The target is RNA polymerase from an unclassified Streptomyces, possibly a single domain of it.

Target sequence: MTDDCAGQDYGPVAASDVLPFPLEFEALYLKNHGDYRRFAIAVLNDEAAADDAVHRAFIEILRHWPALLGDSNVHQHTWAILRRTVISERLTSYRGNLAELTEDSDVARALCALPSRQFDVMVLRFLCDCCADDIAWYLGITVSTVDYHIRKAKERLAQAMPARIRRSK

Starting minibinder: RRRRTKLKIFSSALRKIIKFIARTAGRSSSDRKKAILKAVNYIFKPFFSDADNDDDDDDEVWRVIMIILFAL

The predicted pose of the binder on its target:
């Protein structure tokens, strides 16, 4: 735990003792860890949260390593995993900030009551101005799933606002 | 057409929020935040009552809702 906070979690524990790491994964880790960490700090503005996000991103990259090696652009896809991980942590921060408004805002309360994926998609789409293709890439889902979540989120928000006659069409 | 109508309604709502903020000048930051949130709730009630199927119109309204909420 504390070792991860020091930014040395690429160290001797995971690479040498527990898993037969592919040499290519270890090389990617050593090459990119510094850039990933710098990006995560810039977005999260919190070194401990950034170190945690980078650690989780590399675990996710390792979990998908065989599929990534079959891909023509490992660099792009591993950065996408890092971006998704860091953006998801930032989304947790947005949810926390919004929770402070729930006693005074029906809209804030309705947003906080959304299922996590629907909250994430609404924030990425409308606050962050991301298109559906980018959201799908960041969250690791399909574009049709993004569109589905937006539609369902809007339906839930309409239902959660003061009781209304639904005129869905 | 409906997108333009909803945008005009939304622009009017935003102007009312700005006038409300001006009237609360001199109150604490916390009191102003609560007052803005109440105004946002009140102004957006008609939008949810008259919602239609046009996703483009809804998108612009949700963008501004998000900007206001997360700016506070």
């Amino acid at each position: 735990m504390t070792d991860d906070c020091a930014g040395q979690d690429y160290g001797p524990v995971a690479a040498s003792d527990v898993l037969p790491f592919p040499l290519e994964f270890e090389a990617l880790y050593l090459k990119n860890h510094g850039d990933y960490r710098r990006f995560a700090i810039a977005v999260l503005n919190d070194e401990a949260a950034a170190d945690d996000a980078v650690h989780r991103a590399f675990i996710e990259i390792l979990r998908h390593w065989p599929a990534l090696l079959g891909d023509s652009n490992v660099h792009q896809h591993t950065w996408a995993i890092l971006r998704r991980t860091v953006i998801s942590e930032r989304l947790t921060s947005y949810r926390g900030n919004l929770a402070e408004l729930t006693e005074d805002s029906d809209v804030a309360r309705a947003l906080c009551a959304l299922p996590s994926r629907q909250f994430d998609v609404m924030v990425l789409r409308f606050l962050c101005d991301c298109c559906a293709d980018d959201i799908a890439w960041y969250l690791g889902i399909t574009v049709s799933t993004v569109d589905y979540h937006i539609r369902k989120a809007k339906e839930r928000l309409a239902q959660a606002m003061p009781a209304r006659i639904r005129r869905s069409k | 057409r409906r997108r333009r109508t909803k945008l005009k309604i939304f622009s009017s709502a935003l102007r009312k929020i700005i006038k409300f903020i001006a009237r609360t000048a001199g109150r604490s930051s916390s009191d102003r935040k609560k007052a803005i949130l109440k105004a946002v709730n009140y102004i957006f009630k008609p939008f949810f009552s008259d919602a239609d199927n046009d996703d483009d119109d809804d998108d612009e309204v949700w963008r501004v809702i998000m900007i206001i909420l997360f700016a506070l």

All structures here are models, and every effect on binding is predicted by assessing them, not measured.

## Variant 1

The binder's F48, in helix 2, rests against target M161. Does F48→W leave binding intact?

Yes, predicted binding is essentially untouched. Tryptophan keeps M161 and reaches V107, but the extra contact brings no evident benefit. The starting design remains the parent.

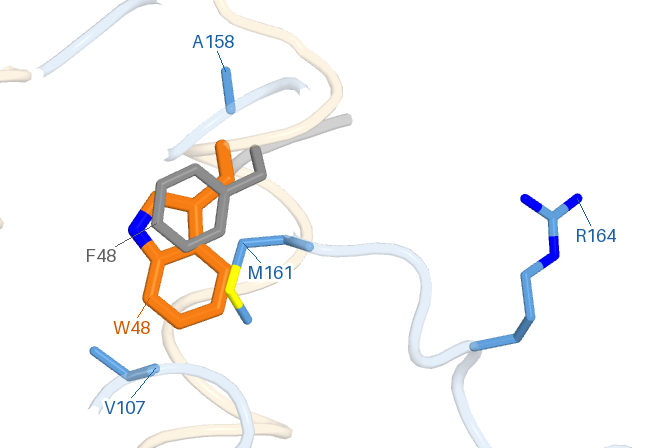
F48→W near target V107 and M161, with the old side chain gray, the new one orange and target residues blue. These views use one predicted model apiece and draw its polar contacts as dashes; only those that persist from model to model count as bonds in the text.

## Variant 2

In binder helix 3, F70 contacts target Y94, L98, F119, V123 and L127. Can one order F70→V without worrying about losing binding?

No, binding is predicted to drop, and the parent stays. The model cannot place this variant reliably. Perhaps valine gives up the ring's reach and offers nothing in exchange.

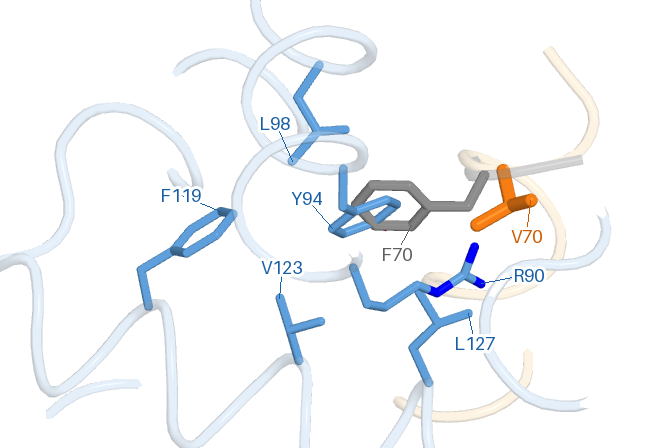
F70→V with target Y94, L98, F119, V123 and L127.

## Variant 3

Binder N41, in helix 2, only grazes target residues 104–107, while M66, in helix 3, lies against target L111, M122, V123, F126 and L127. What is the verdict on N41→D + M66→L?

Beneficial, by prediction, and this becomes the parent. D41 hydrogen-bonds to target S105 and the backbone of D106 and V107, despite D106's like charge. L66 retains L111, F126 and L127. A carboxylate accepts backbone hydrogen bonds well and may anchor this stretch, though neither replacement is tested alone.

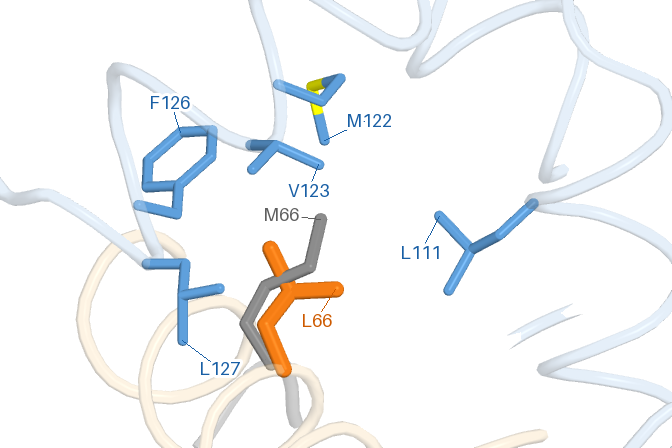
M66→L with target L111, M122, V123, F126 and L127.

## Variant 4

Binder F48 touches target M161, and L69, in helix 3, touches target L98. Would swapping the parent for F48→L + L69→F improve the hit?

Yes, a predicted improvement, and both replacements carry forward. L48 keeps M161, while F69 spans L98, L101, V107, A108 and L111. Binder K45 and I65 also gain contacts, although F70 loses L98 and V123. The ring plausibly fills a hydrophobic pocket, but the pair shares the credit.

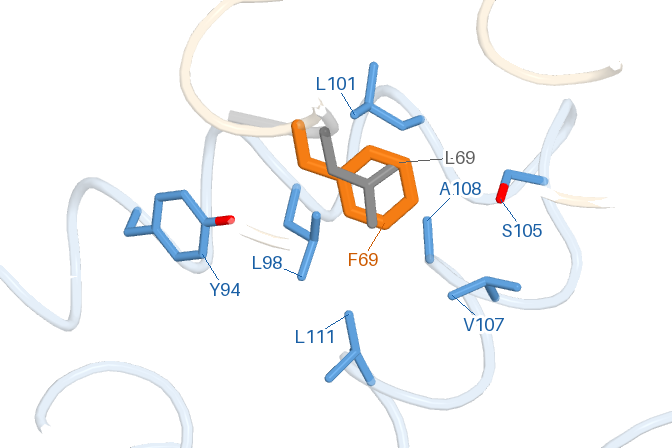
L69→F with target L98, L101, V107, A108 and L111.

## Variant 5

Binder F69 now sits among target L98, L101, V107, A108 and L111. Does F69→V disrupt association?

Yes, severely in the prediction, so F69 stays. Valine merely brushes L98 and L101, and binder K33 and K45 lose contacts too. A side chain this short probably leaves the pocket empty.

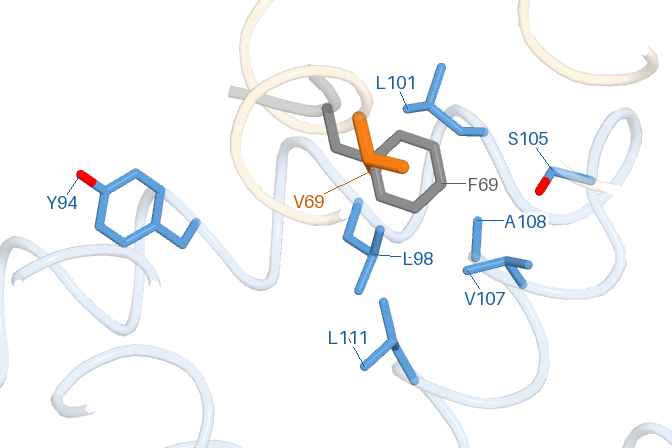
F69→V with target L98, L101, V107, A108 and L111.

## Variant 6

Binder K45, in helix 2, forms a salt bridge with target D106 and touches V107, M161 and P162. Binder L66 meets target Y94, L111, F126 and L127. Does K45→E + L66→V leave binding intact?

No, predicted binding is badly impaired, and neither is kept. E45 finds a salt bridge with R164 but puts negative charge beside D106. V66 loses its packing against Y94 and L111. Repulsion, poorer filling or both could be responsible.

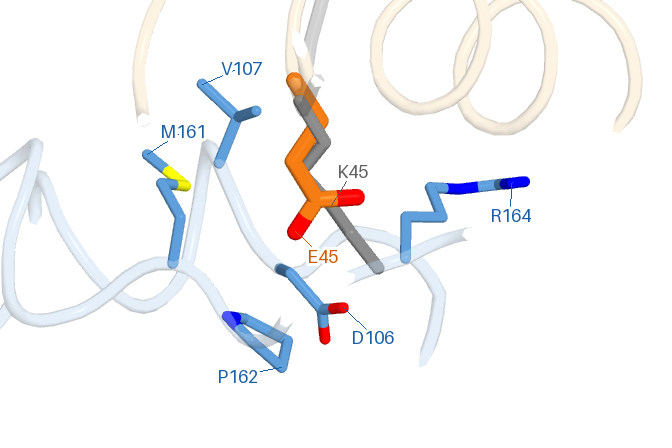
K45→E with target D106, V107, M161, P162 and R164.

## Variant 7

In binder helix 2, L37 leans on target L101, D104 and S105. Can one order L37→S without risking binding?

Yes, binding is expected to improve, making this the parent. Serine touches only D104. Elsewhere, binder K38 reaches D104 and D58 pairs with target K154, while K33 loses L101. A small polar residue may let the helix settle better against this partly polar surface.

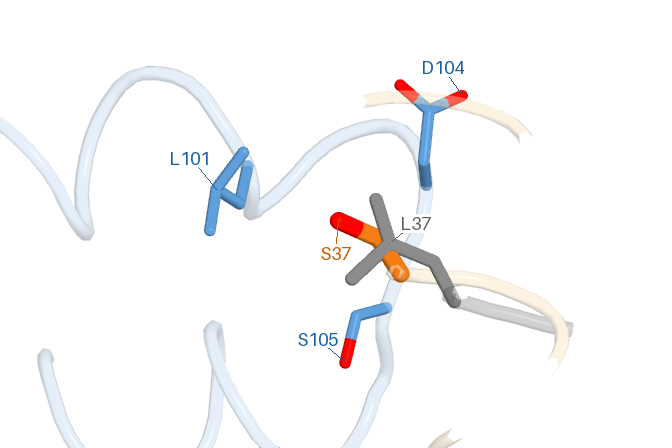
L37→S with target L101, D104 and S105.

## Variant 8

Binder F69 contacts target Y94, L98, L101, V107, A108 and L111. What is the verdict on F69→R?

Strongly detrimental, by prediction, and the parent stands. No dependable binding arrangement emerges. Burying a charge among hydrophobic side chains is the likely cost.

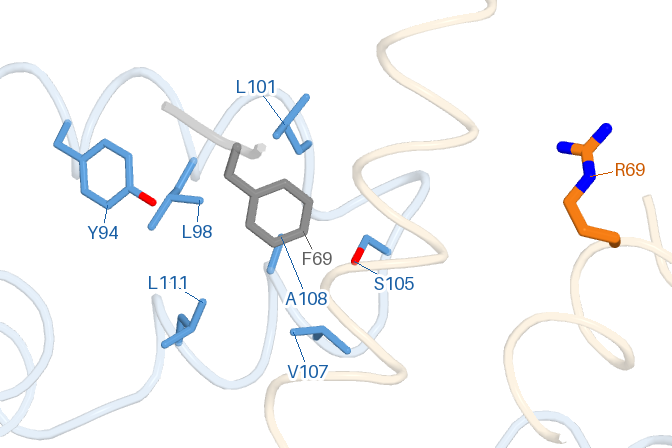
F69→R laid onto the parent's pose, with target Y94, L98, L101, V107 and L111.

## Variant 9

Binder S37 touches just target D104. Would trading the parent for S37→K improve the hit?

No, it is a large predicted setback, and serine remains. Lysine might seem a natural partner for D104, yet the model finds no convincing placement for the binder. Since serine also outperforms leucine, room here may matter more than charge.

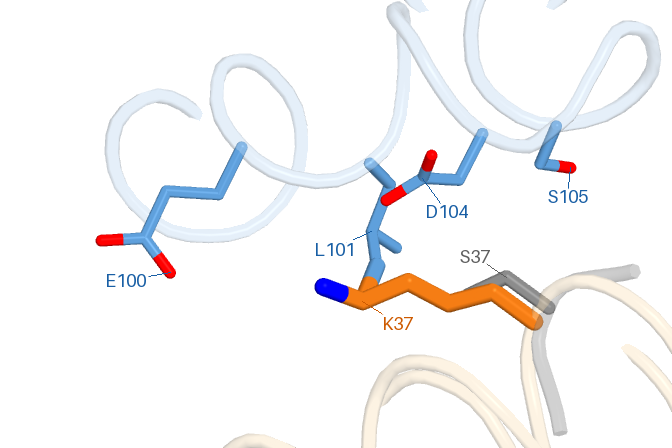
S37→K with target E100, L101, D104 and S105.

## Variant 10

Binder K45 pairs with target D106 and touches V107 and M161, while L66 lies against target Y94, L111 and L127. Does K45→W + L66→V disrupt association?

Yes, modelled association suffers greatly, and both are discarded. W45 contacts M161, P162, R164 and I165 but forfeits the salt bridge. V66 again loses L111, and binder D58 parts from target K154. Valine, short and poorly suited to helices, could explain this result and variant 6, but both also remove K45.

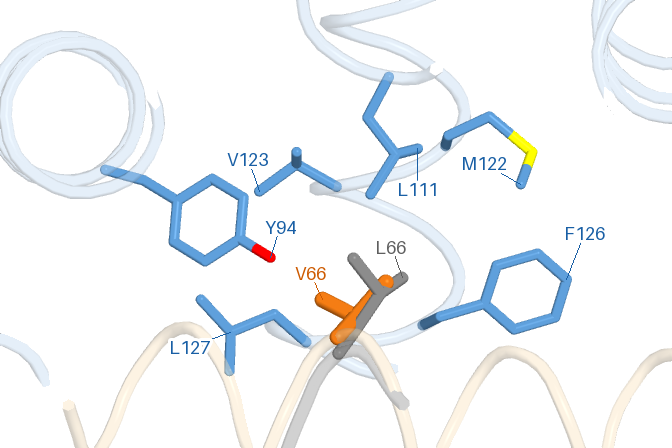
L66→V with target Y94, L111, F126 and L127.

## Variant 11

Binder F69 occupies the pocket of target Y94, L98, L101, V107, A108 and L111. Does F69→Y leave binding intact?

No, it impairs predicted binding and is dropped. Tyrosine gains a hydrogen bond to S105 but loses Y94 and V107, and the bridge from binder D58 to target K154 disappears. Accommodating the hydroxyl may shift the ring from its best position.

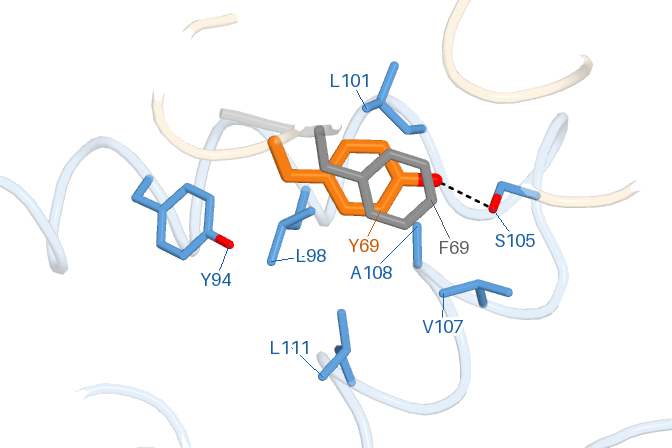
F69→Y with target Y94, L98, L101, S105 and V107.

## Variant 12

Binder S49, in helix 2, has no consistent target contact. R63, in helix 3, touches target F126 and pairs with D129, though it lies near the positive R125. Is S49→Y + R63→W safe to order?

No, binding is expected to fall, so the parent is unchanged. Y49 only skims P162, and W63 hardly reaches F126 and L127. Trading a salt bridge for glancing contacts is a plausible cause, though the two effects cannot be separated.

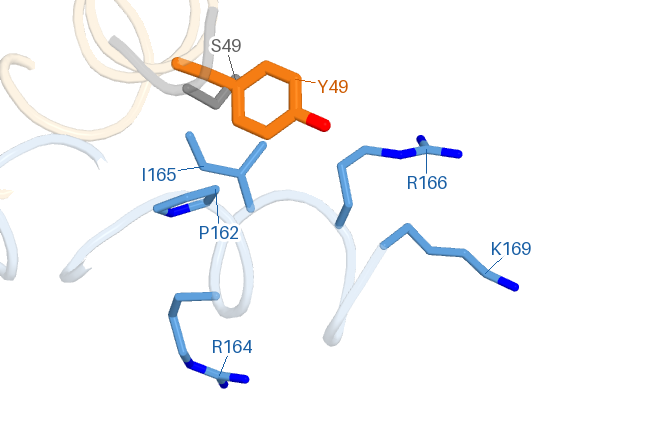
S49→Y with target P162, R164, I165, R166 and K169.

## Variant 13

Binder F69 still nestles among target Y94, L98, L101, V107, A108 and L111. What is the verdict on F69→W?

Highly detrimental in the model, and phenylalanine is retained. Tryptophan keeps most contacts but loses L101, while binder L66 loses L111. These modest changes do not fully explain so large a drop, though the bigger ring may crowd the pocket.

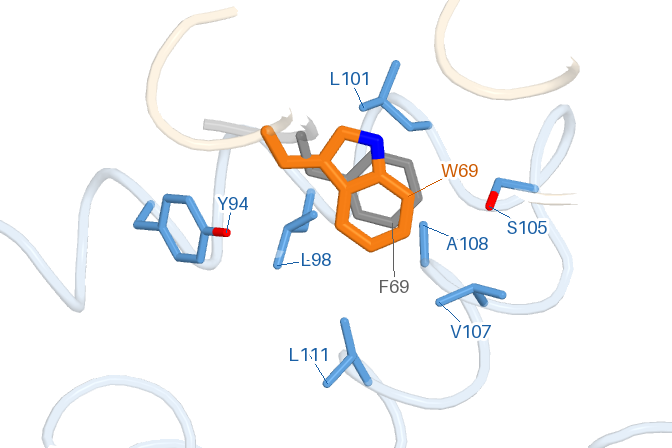
F69→W with target Y94, L98, L101, V107 and L111.

## Variant 14

Binder F70 now touches target R90, Y94 and L127. Would swapping the parent for F70→D improve the hit?

Yes, a predicted improvement, and it becomes the parent. Aspartate keeps Y94 and L127 and forms a salt bridge with R90, while binder K45 reaches target I165. Position 70 now seems to lie at the hydrophobic patch's rim, where charge pairing can repay the loss of a ring. Valine, tried in a different parent, could offer no such pairing.

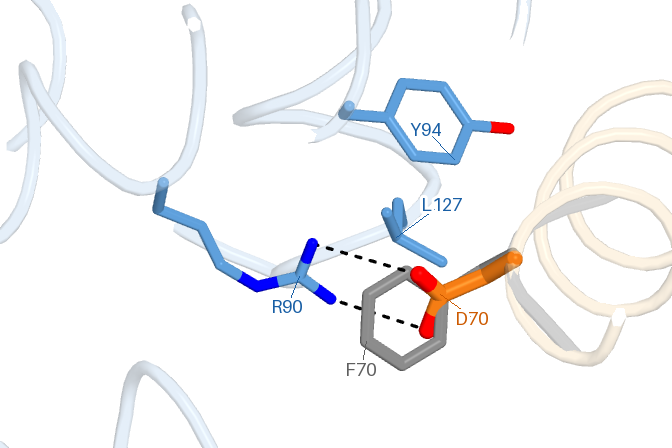
F70→D with target R90, Y94 and L127.

## Variant 15

R23, in binder helix 1, makes no lasting contact with the target. Does R23→E disrupt association?

No, predicted association is about the same, and the parent stays. Glutamate also stays clear of the target, which probably explains why the charge reversal matters little. Binder K45 loses I165 without evident cost.

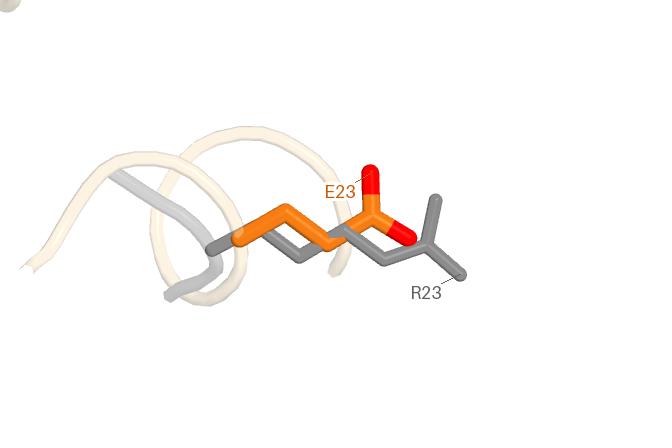
R23→E, with no target residue close enough to be drawn.

## What the target wants

The best design is variant 14, carrying L37→S + N41→D + F48→L + M66→L + L69→F + F70→D. Its interface is modelled with confidence, and its predicted binding is far better than the starting design's.

Final sequence: RRRRTKLKIFSSALRKIIKFIARTAGRSSSDRKKAISKAVDYIFKPFLSDADNDDDDDDEVWRVILIIFDAL

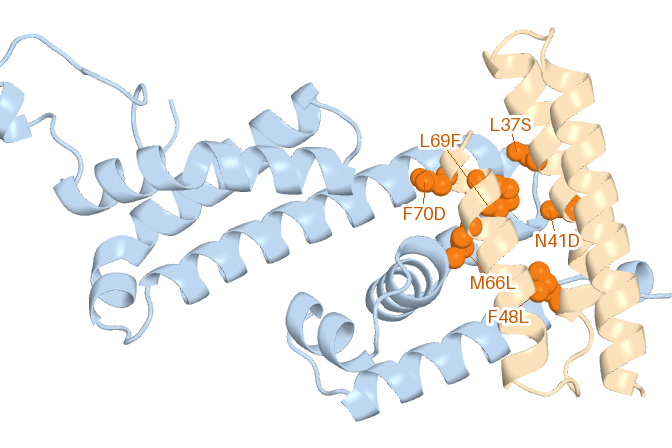
The final complex, with the target pale blue, the binder pale orange and side chains that differ from the start as orange spheres.

The predictions favor a hydrophobic center on binder helix 3. Phenylalanine at 69 suits the target pocket of L98, L101, V107, A108 and L111 best among the residues tried. Beside it, binder L66 and the untested W62 cover target L111 and F126.

Around that center, they favor a small residue at binder 37 and aspartate at 70, facing target R90. The best design also has binder D41 hydrogen-bonding to target residues 105–107, and salt bridges from binder K45 to target D106 and binder R63 to target D129, though none of these positions is tested alone. Binder positions 23 and 48 appear tolerant.

The predictions argue against smaller, larger or more polar side chains at binder 69, long ones at 37, and valine at 70. Paired replacements also suggest caution about valine at 66 and about giving up K45 or R63.